Researcher: The target is a bacterial STAS domain-containing protein: MAGVTSINLVEHALLVSIQDDITDTEILELQDRLSTKISENRIDGVILDISALEIVDTFVGRVIAQLAGISRLLAADTYVVGMRPTVAVTLVELGMYLPEIRTALSLTHALAQLRRV

The starting minibinder is: SRRRERLLEEKKEELVKKAKEVMKGLPKFEAAEAAFEVAKELTKDADPDDTFELYQVYLEVVYEFVKANQ

The predicted pose of the binder on its target:
Amino acid sequence: MAGVTSINLVEHALLVSIQDDITDTEILELQDRLSTKISENRIDGVILDISALEIVDTFVGRVIAQLAGISRLLAADTYVVGMRPTVAVTLVELGMYLPEIRTALSLTHALAQLRRV
Amino acid sequence: SRRRERLLEEKKEELVKKAKEVMKGLPKFEAAEAAFEVAKELTKDADPDDTFELYQVYLEVVYEFVKANQ
């Protein structure tokens, strides 16, 4: 039903929706699927939708960083959308340098940013 | 343009000042929520590029607040 981690093509961007119950196996599958879709399509960027995350731990924080890193390595701009303020605090406490992360308030804002390239 | 960049820098300074003011004395989660509300208000009429820049400033303010209180 709801809460499934997924990858969807929206215009020329890949929307990756992340759930807080993601497993190691699901991460590997997601990374592989993301790499494949970027290779098979003309992709301007990747949007990581983390709006479903209320509280994150080191594992989920690393997932976010890994997915963004793979997207950049494959030459796709990456935006994070839906980062709640509580999640931002937690990511800082886990050692992330938040200013390095490109964010947008919403999917619409992220898509608009990608179109300006 | 230099004019657009100056106006954006003024907006960034306003965000930092207002966010730090509303965060003062609050617990970390409430402080981050208050800062986020300032960022939303300051970006509601902004150009998309400016919105991106202002949210990055908001994240920096939250980062510094949390690090200072650890």

Modeller: Every verdict on binding, like every structure, is computed rather than measured.

Researcher: Classify the binder substitutions F29→M, F36→L and F52→R together: enhancing, neutral or detrimental for affinity?

Modeller: Strongly detrimental, by prediction. In the starting binder, F29 rests on target T86 and V89, F36 on target P85 and L105, and F52 on target Y79, R102 and Q113. Without these rings, the candidate has no reliable placement. Lost aromatic packing is a plausible cause, but no substitution can be singled out. The starting design remains the template, the best so far, on which each candidate is built.

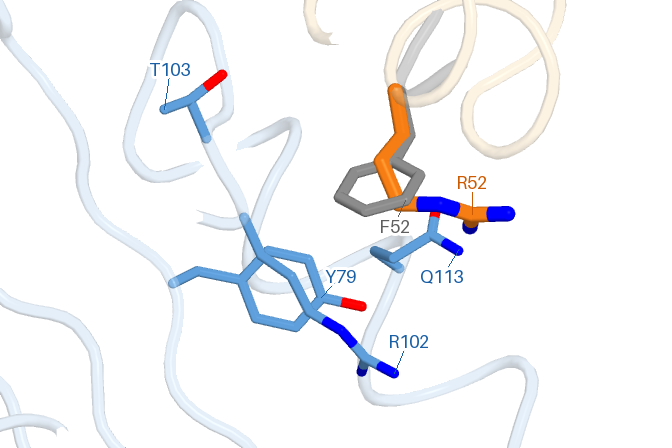
Binder F52→R, laid onto the template's pose, with the old side chain gray, the new one orange, and target Y79, R102, T103 and Q113 blue. Throughout, dashed lines are the polar contacts of just the one model drawn; the discussion ignores those that don't recur across predictions.

Researcher: How does T51→V alter the way the binder recognises the target?

Modeller: Predicted recognition improves. T51, in the binder's third helix, only grazes target H109, whereas valine packs against both H109 and L105. Swapping a hydroxyl for a methyl probably suits this partly nonpolar patch. Binder Q56 loses its hydrogen bond to the target's I101 backbone and binder L59 leaves target L98, yet this candidate becomes the template.

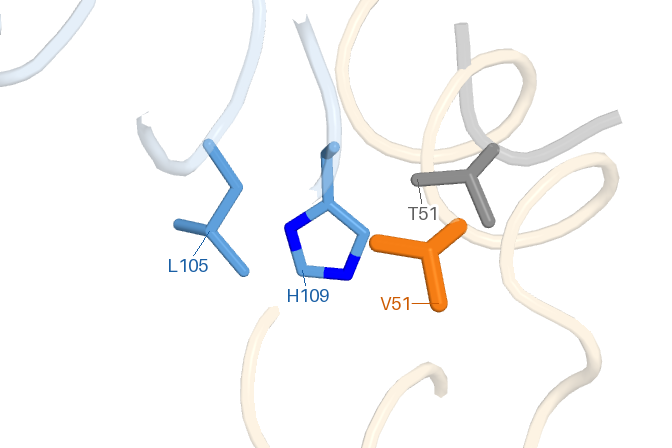
Binder T51→V beside target L105 and H109.

Researcher: Rate F52→Y with Y63→T as positive, negative or null for affinity.

Modeller: Positive, the prediction says, and both carry forward. Tyrosine at binder position 52 keeps the phenylalanine's current partners, target Y79, A104 and Q113. Further along the third helix, Y63 touches target V92, Y97 and P99, while threonine reaches only V92. These contacts don't explain the gain or show which substitution supplies it.

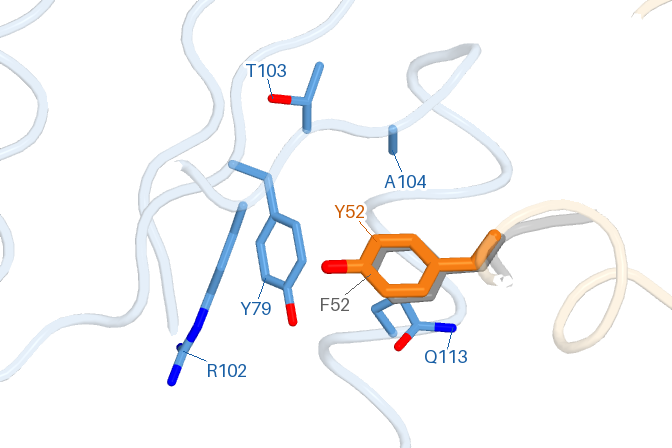
Binder F52→Y among target Y79, R102, T103, A104 and Q113.

Researcher: If the template acquires V16→T and D47→S, which direction does binding move?

Modeller: Probably nowhere; modelled binding stays flat. Position 16 lies in the binder's first helix and 47 in a loop, and neither steadily touches the target before or after. Binder V66 picks up target E93 without evident benefit, so the template stands.

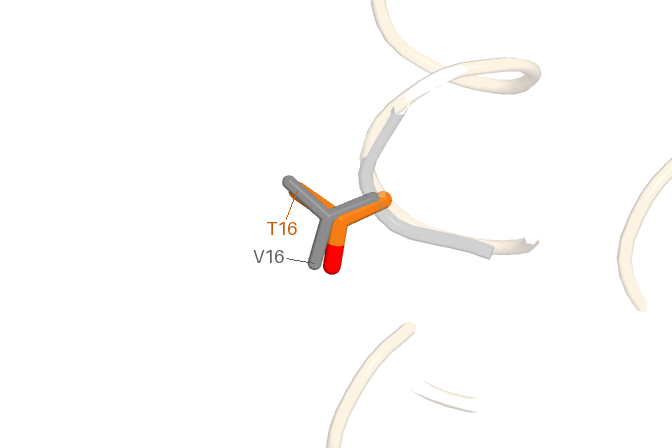
Binder V16→T, with no target residue near enough to draw.

Researcher: Assume P48→V and Q56→Y are introduced. Is binding predicted to drop?

Modeller: Yes, it's predicted to drop sharply. Early in the third helix, valine packs on target H109, where proline only brushes H109 and A112. Binder Q56 hydrogen-bonds to the target's T103 backbone; tyrosine instead lies against target P99 and bonds to its backbone. Binder D49 also loses its bond to target Q113. Disturbed polar contacts may be the cost, though the substitutions aren't separated.

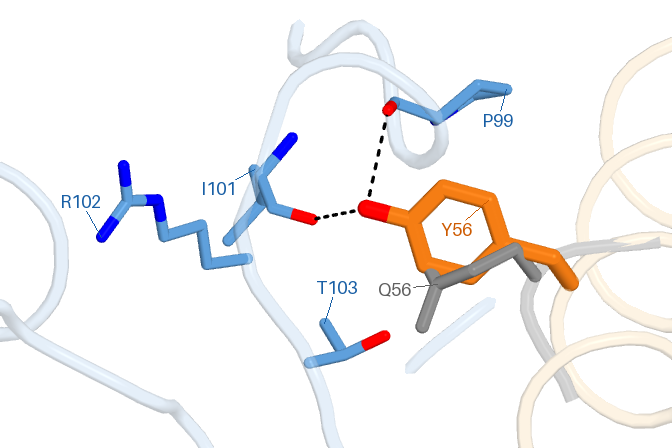
Binder Q56→Y near target P99, I101, R102 and T103.

Researcher: Are L7→R, F29→V and T63→K together enhancing, neutral or detrimental?

Modeller: Neutral for predicted affinity, so the template stays. Binder position 7 has no steady contact either way. In the second helix, valine at 29 keeps target T86 but loses V89, and binder K28 stops packing on target V89 and E93. Meanwhile, lysine at 63 adds target Y97 to V92, and binder Q56 gains a hydrogen bond to the target's T103 side chain. Gains and losses may cancel.

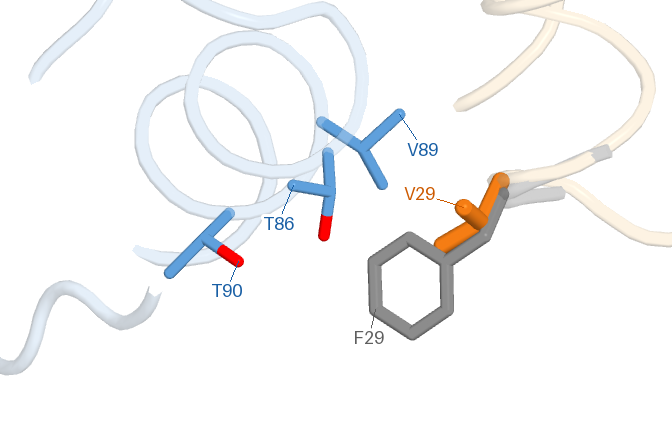
Binder F29→V facing target T86, V89 and T90.

Researcher: How do E30→A, P48→D and T63→K alter recognition?

Modeller: Recognition is predicted to improve, and all three enter the template. Aspartate at 48 settles against target H109, which proline scarcely reaches. Lysine at 63 touches target V92, as threonine does, and binder position 30 has no steady partner before or after. Elsewhere, binder Q56 adds a bond to the target's T103 side chain, and binder L59 gains target M83. The third helix may sit more snugly, but no single substitution earns the credit.

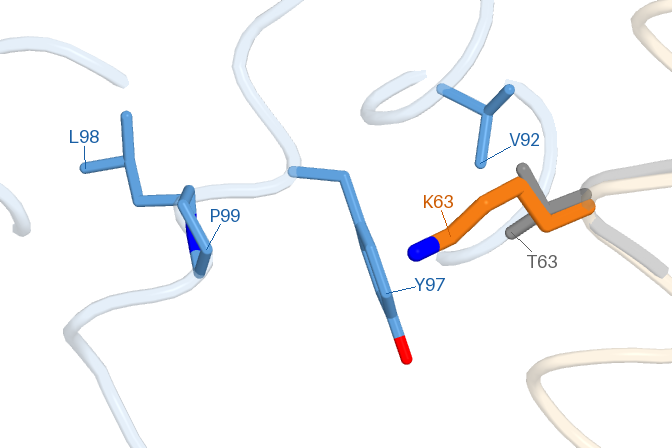
Binder T63→K near target V92, Y97, L98 and P99.

Researcher: Is Q56→F positive, negative or null for affinity?

Modeller: Negative, by prediction. The binder's glutamine hydrogen-bonds to the backbone and side chain of target T103. Phenylalanine cannot make those bonds and finds no steady contact, while binder L59 loses target M83. This spot appears to want a polar partner.

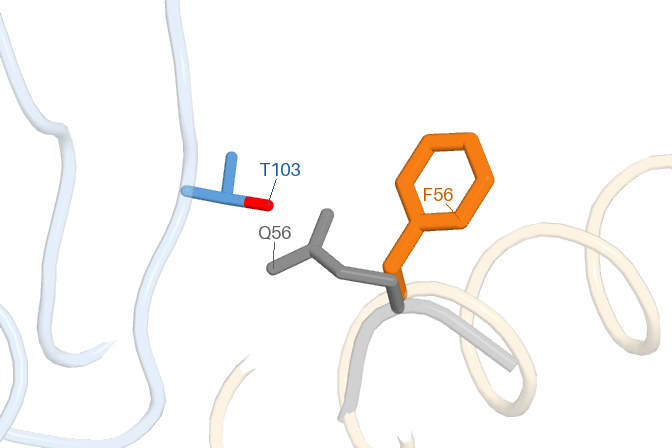
Binder Q56→F beside target T103.

Researcher: If the template takes on Y52→S, which way does binding go?

Modeller: Downward, in the prediction. The tyrosine spans target Y79, A104 and Q113. Serine makes a hydrogen bond to Q113 but gives up that packing, which suggests the broad ring is worth more here than the new bond.

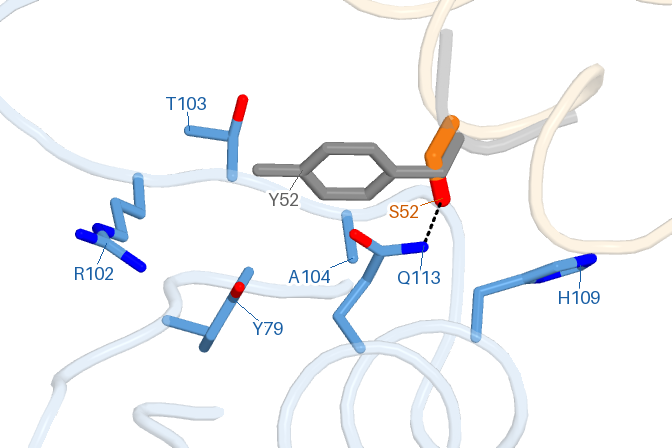
Binder Y52→S among target Y79, R102, T103, A104, H109 and Q113.

Researcher: Assume D49→V and V66→K go in. Is binding predicted to drop?

Modeller: Yes, the predicted fall is large. Binder D49 makes a salt bridge with target R116 and a hydrogen bond to Q113, while binder V66 nestles against target V89 and V92. The candidate has no trustworthy pose. Removing a paired charge could hurt, as could putting a charge on a nonpolar patch.

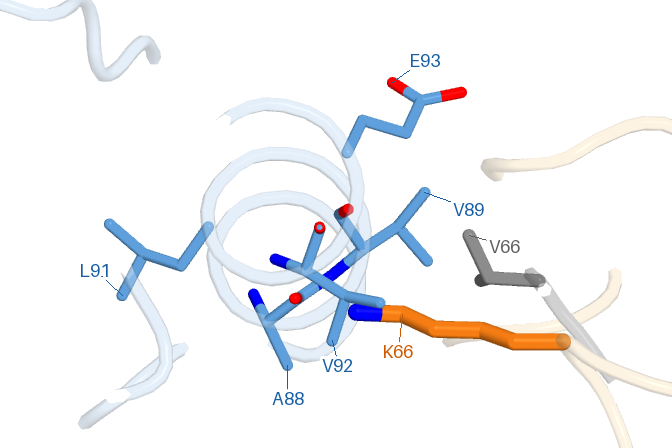
Binder V66→K, laid onto the template's pose, near target A88, V89, L91, V92 and E93.

Researcher: Classify V51→W, Y55→M and V66→L together: enhancing, neutral or detrimental?

Modeller: Severely detrimental to predicted affinity. Along the template's third helix, V51 meets target L105 and H109, Y55 covers target T103, A104 and L105, and V66 meets target V89 and V92. The candidate's placement is too uncertain to assign contacts. Crowding by larger residues and loss of the tyrosine ring are both possible causes.

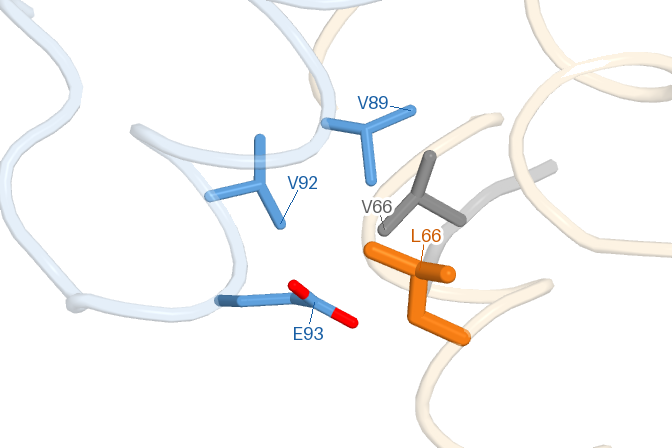
Binder V66→L beside target V89, V92 and E93.

Researcher: What does L59→A do to recognition?

Modeller: Predicted recognition is essentially unchanged, and the template keeps leucine. That leucine lies against target M83 and T103, whereas alanine just skims Y97 and T103. Binder Q56 loses its bond to the target's T103 side chain, and binder K67 gains target V92. Neither the leucine's bulk nor that particular bond seems essential.

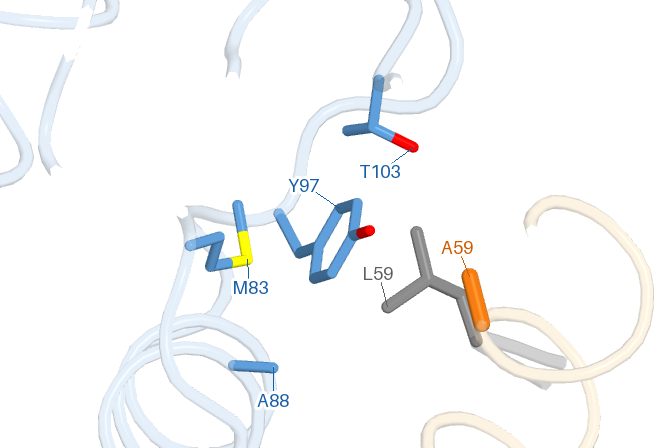
Binder L59→A near target M83, A88, Y97 and T103.

Researcher: Rate E33→D, F36→R and L59→M together: positive, negative or null?

Modeller: Strongly negative for computed affinity, and the binder shifts on the target. Binder position 33 loses target P85. Position 36 leaves target P85 and L105 for E93, and position 59 trades target M83 and T103 for a glancing touch on M96. Arginine may suit the nonpolar patch poorly, but any of the substitutions could contribute.

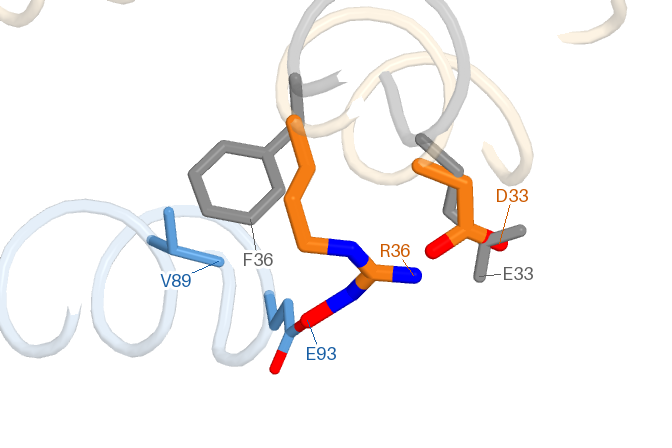
Binder F36→R and E33→D, with the old binder laid onto the new pose, near target V89 and E93.

Researcher: If the template acquires F36→A, where does binding move?

Modeller: Probably nowhere; it's predicted to stay flat, and the template is retained. Alanine keeps the phenylalanine's contact with target P85 and loses L105. The ring seems dispensable, perhaps because binder V51 and Y55 also cover that leucine.

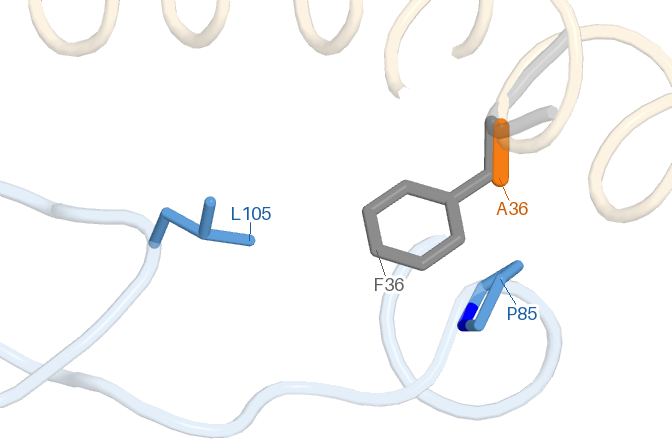
Binder F36→A beside target P85 and L105.

Researcher: Suppose E33→D and Y55→L are introduced. Is binding expected to drop?

Modeller: Yes, it's expected to drop steeply. In the template, E33 leans on target P85 and Y55 lies across target T103, A104 and L105; the candidate cannot be placed with confidence. Aspartate has less reach than glutamate, and leucine lacks tyrosine's flat face. Either could matter, since neither appears alone.

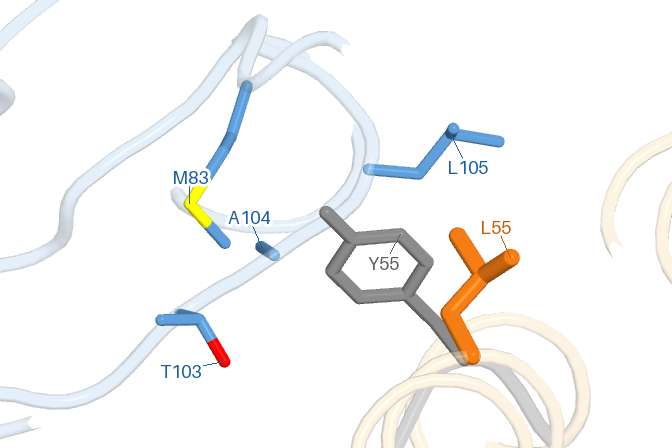
Binder Y55→L, laid onto the template's pose, near target M83, T103, A104 and L105.

Researcher: Is D48→M with K67→L enhancing, neutral or detrimental?

Modeller: Neutral for modelled affinity, so neither is kept. Methionine retains the aspartate's contact with target H109 and adds T108. Leucine packs on target V92, which lysine hardly reaches. Extra nonpolar contact at these ends of the binder's third helix seems to buy little.

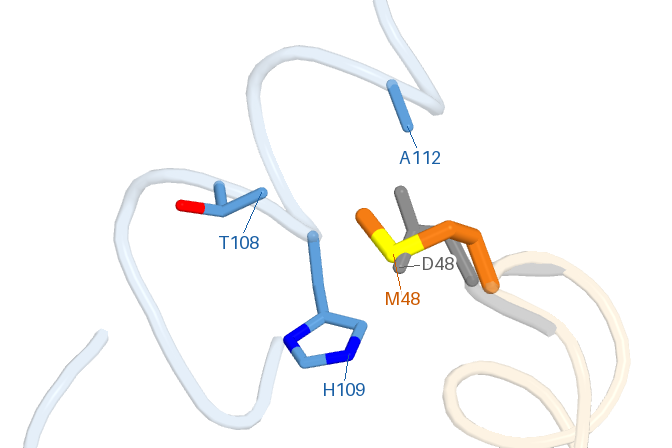
Binder D48→M beside target T108, H109 and A112.

Researcher: How does Y52→F alter recognition?

Modeller: Predicted recognition is about the same, and tyrosine stays. Both rings pack on target Y79, A104 and Q113, so the hydroxyl appears unimportant. This hints that Y63→T supplies the gain in its earlier pairing with F52→Y, although that template differs from this one.

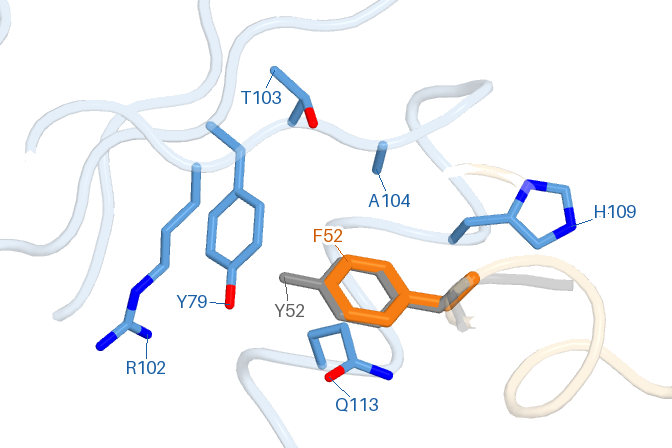
Binder Y52→F among target Y79, R102, T103, A104, H109 and Q113.

Researcher: Rate E33→I, V51→L and L59→K together as positive, negative or null.

Modeller: Negative for predicted affinity, by a wide margin. The template's E33 touches target P85, its V51 target L105 and H109, and its L59 target M83 and T103. No dependable pose emerges for the candidate. Lysine might bury a charge near target M83, or the reshaped side chains at 33 and 51 might fit poorly.

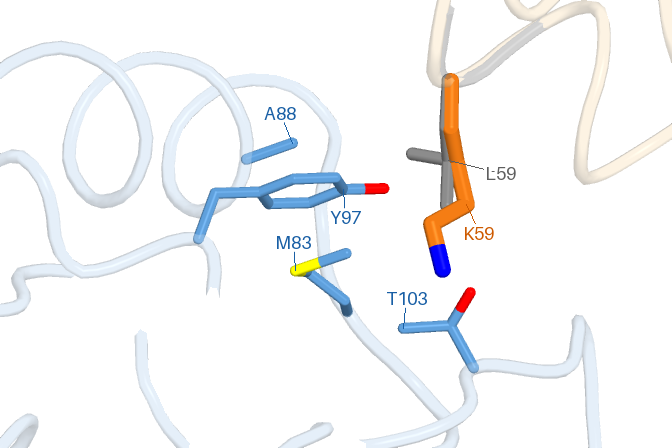
Binder L59→K, laid onto the template's pose, near target M83, A88, Y97 and T103.

Researcher: Which design comes out best overall?

Modeller: The one carrying E30→A, P48→D, T51→V, F52→Y and Y63→K, the last by way of threonine. It is predicted to bind far better than the start, with a confidently modelled interface. Its sequence is: SRRRERLLEEKKEELVKKAKEVMKGLPKFAAAEAAFEVAKELTKDADDDDVYELYQVYLEVVKEFVKANQ

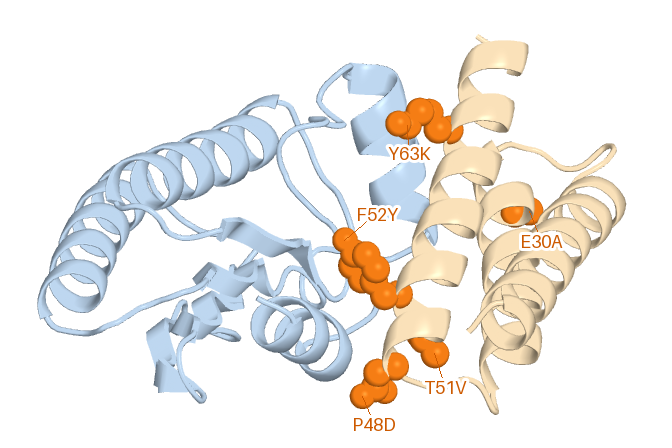
The final complex, with the target pale blue, the binder pale orange, and side chains that differ from the start as orange spheres.

Researcher: What does this target want from a binder?

Modeller: The predictions favor a helix lying along target T103 to L105 and reaching H109 and Q113, with a neighbouring helix covering target P85 to E93. The clearest preferences come from single substitutions in the binder: valine over threonine at 51, an aromatic ring at 52, and a hydrogen-bonding glutamine at 56 facing target T103.

With less certainty, because the evidence comes from combined substitutions, they favor keeping binder Y55 across target T103 to L105, binder D49 paired with target R116, binder E33 against target P85, and a compact nonpolar residue at 66 beside target V89 and V92. Binder positions 36 and 59 each tolerate alanine, while 48 and 63 accept quite different side chains.

The predictions argue against shrinking binder position 52 to serine or putting an aromatic ring at 56. More tentatively, they disfavor larger residues at 51 and positive charges at 36, 52, 59 or 66, all of which appear only in combinations predicted to bind far worse.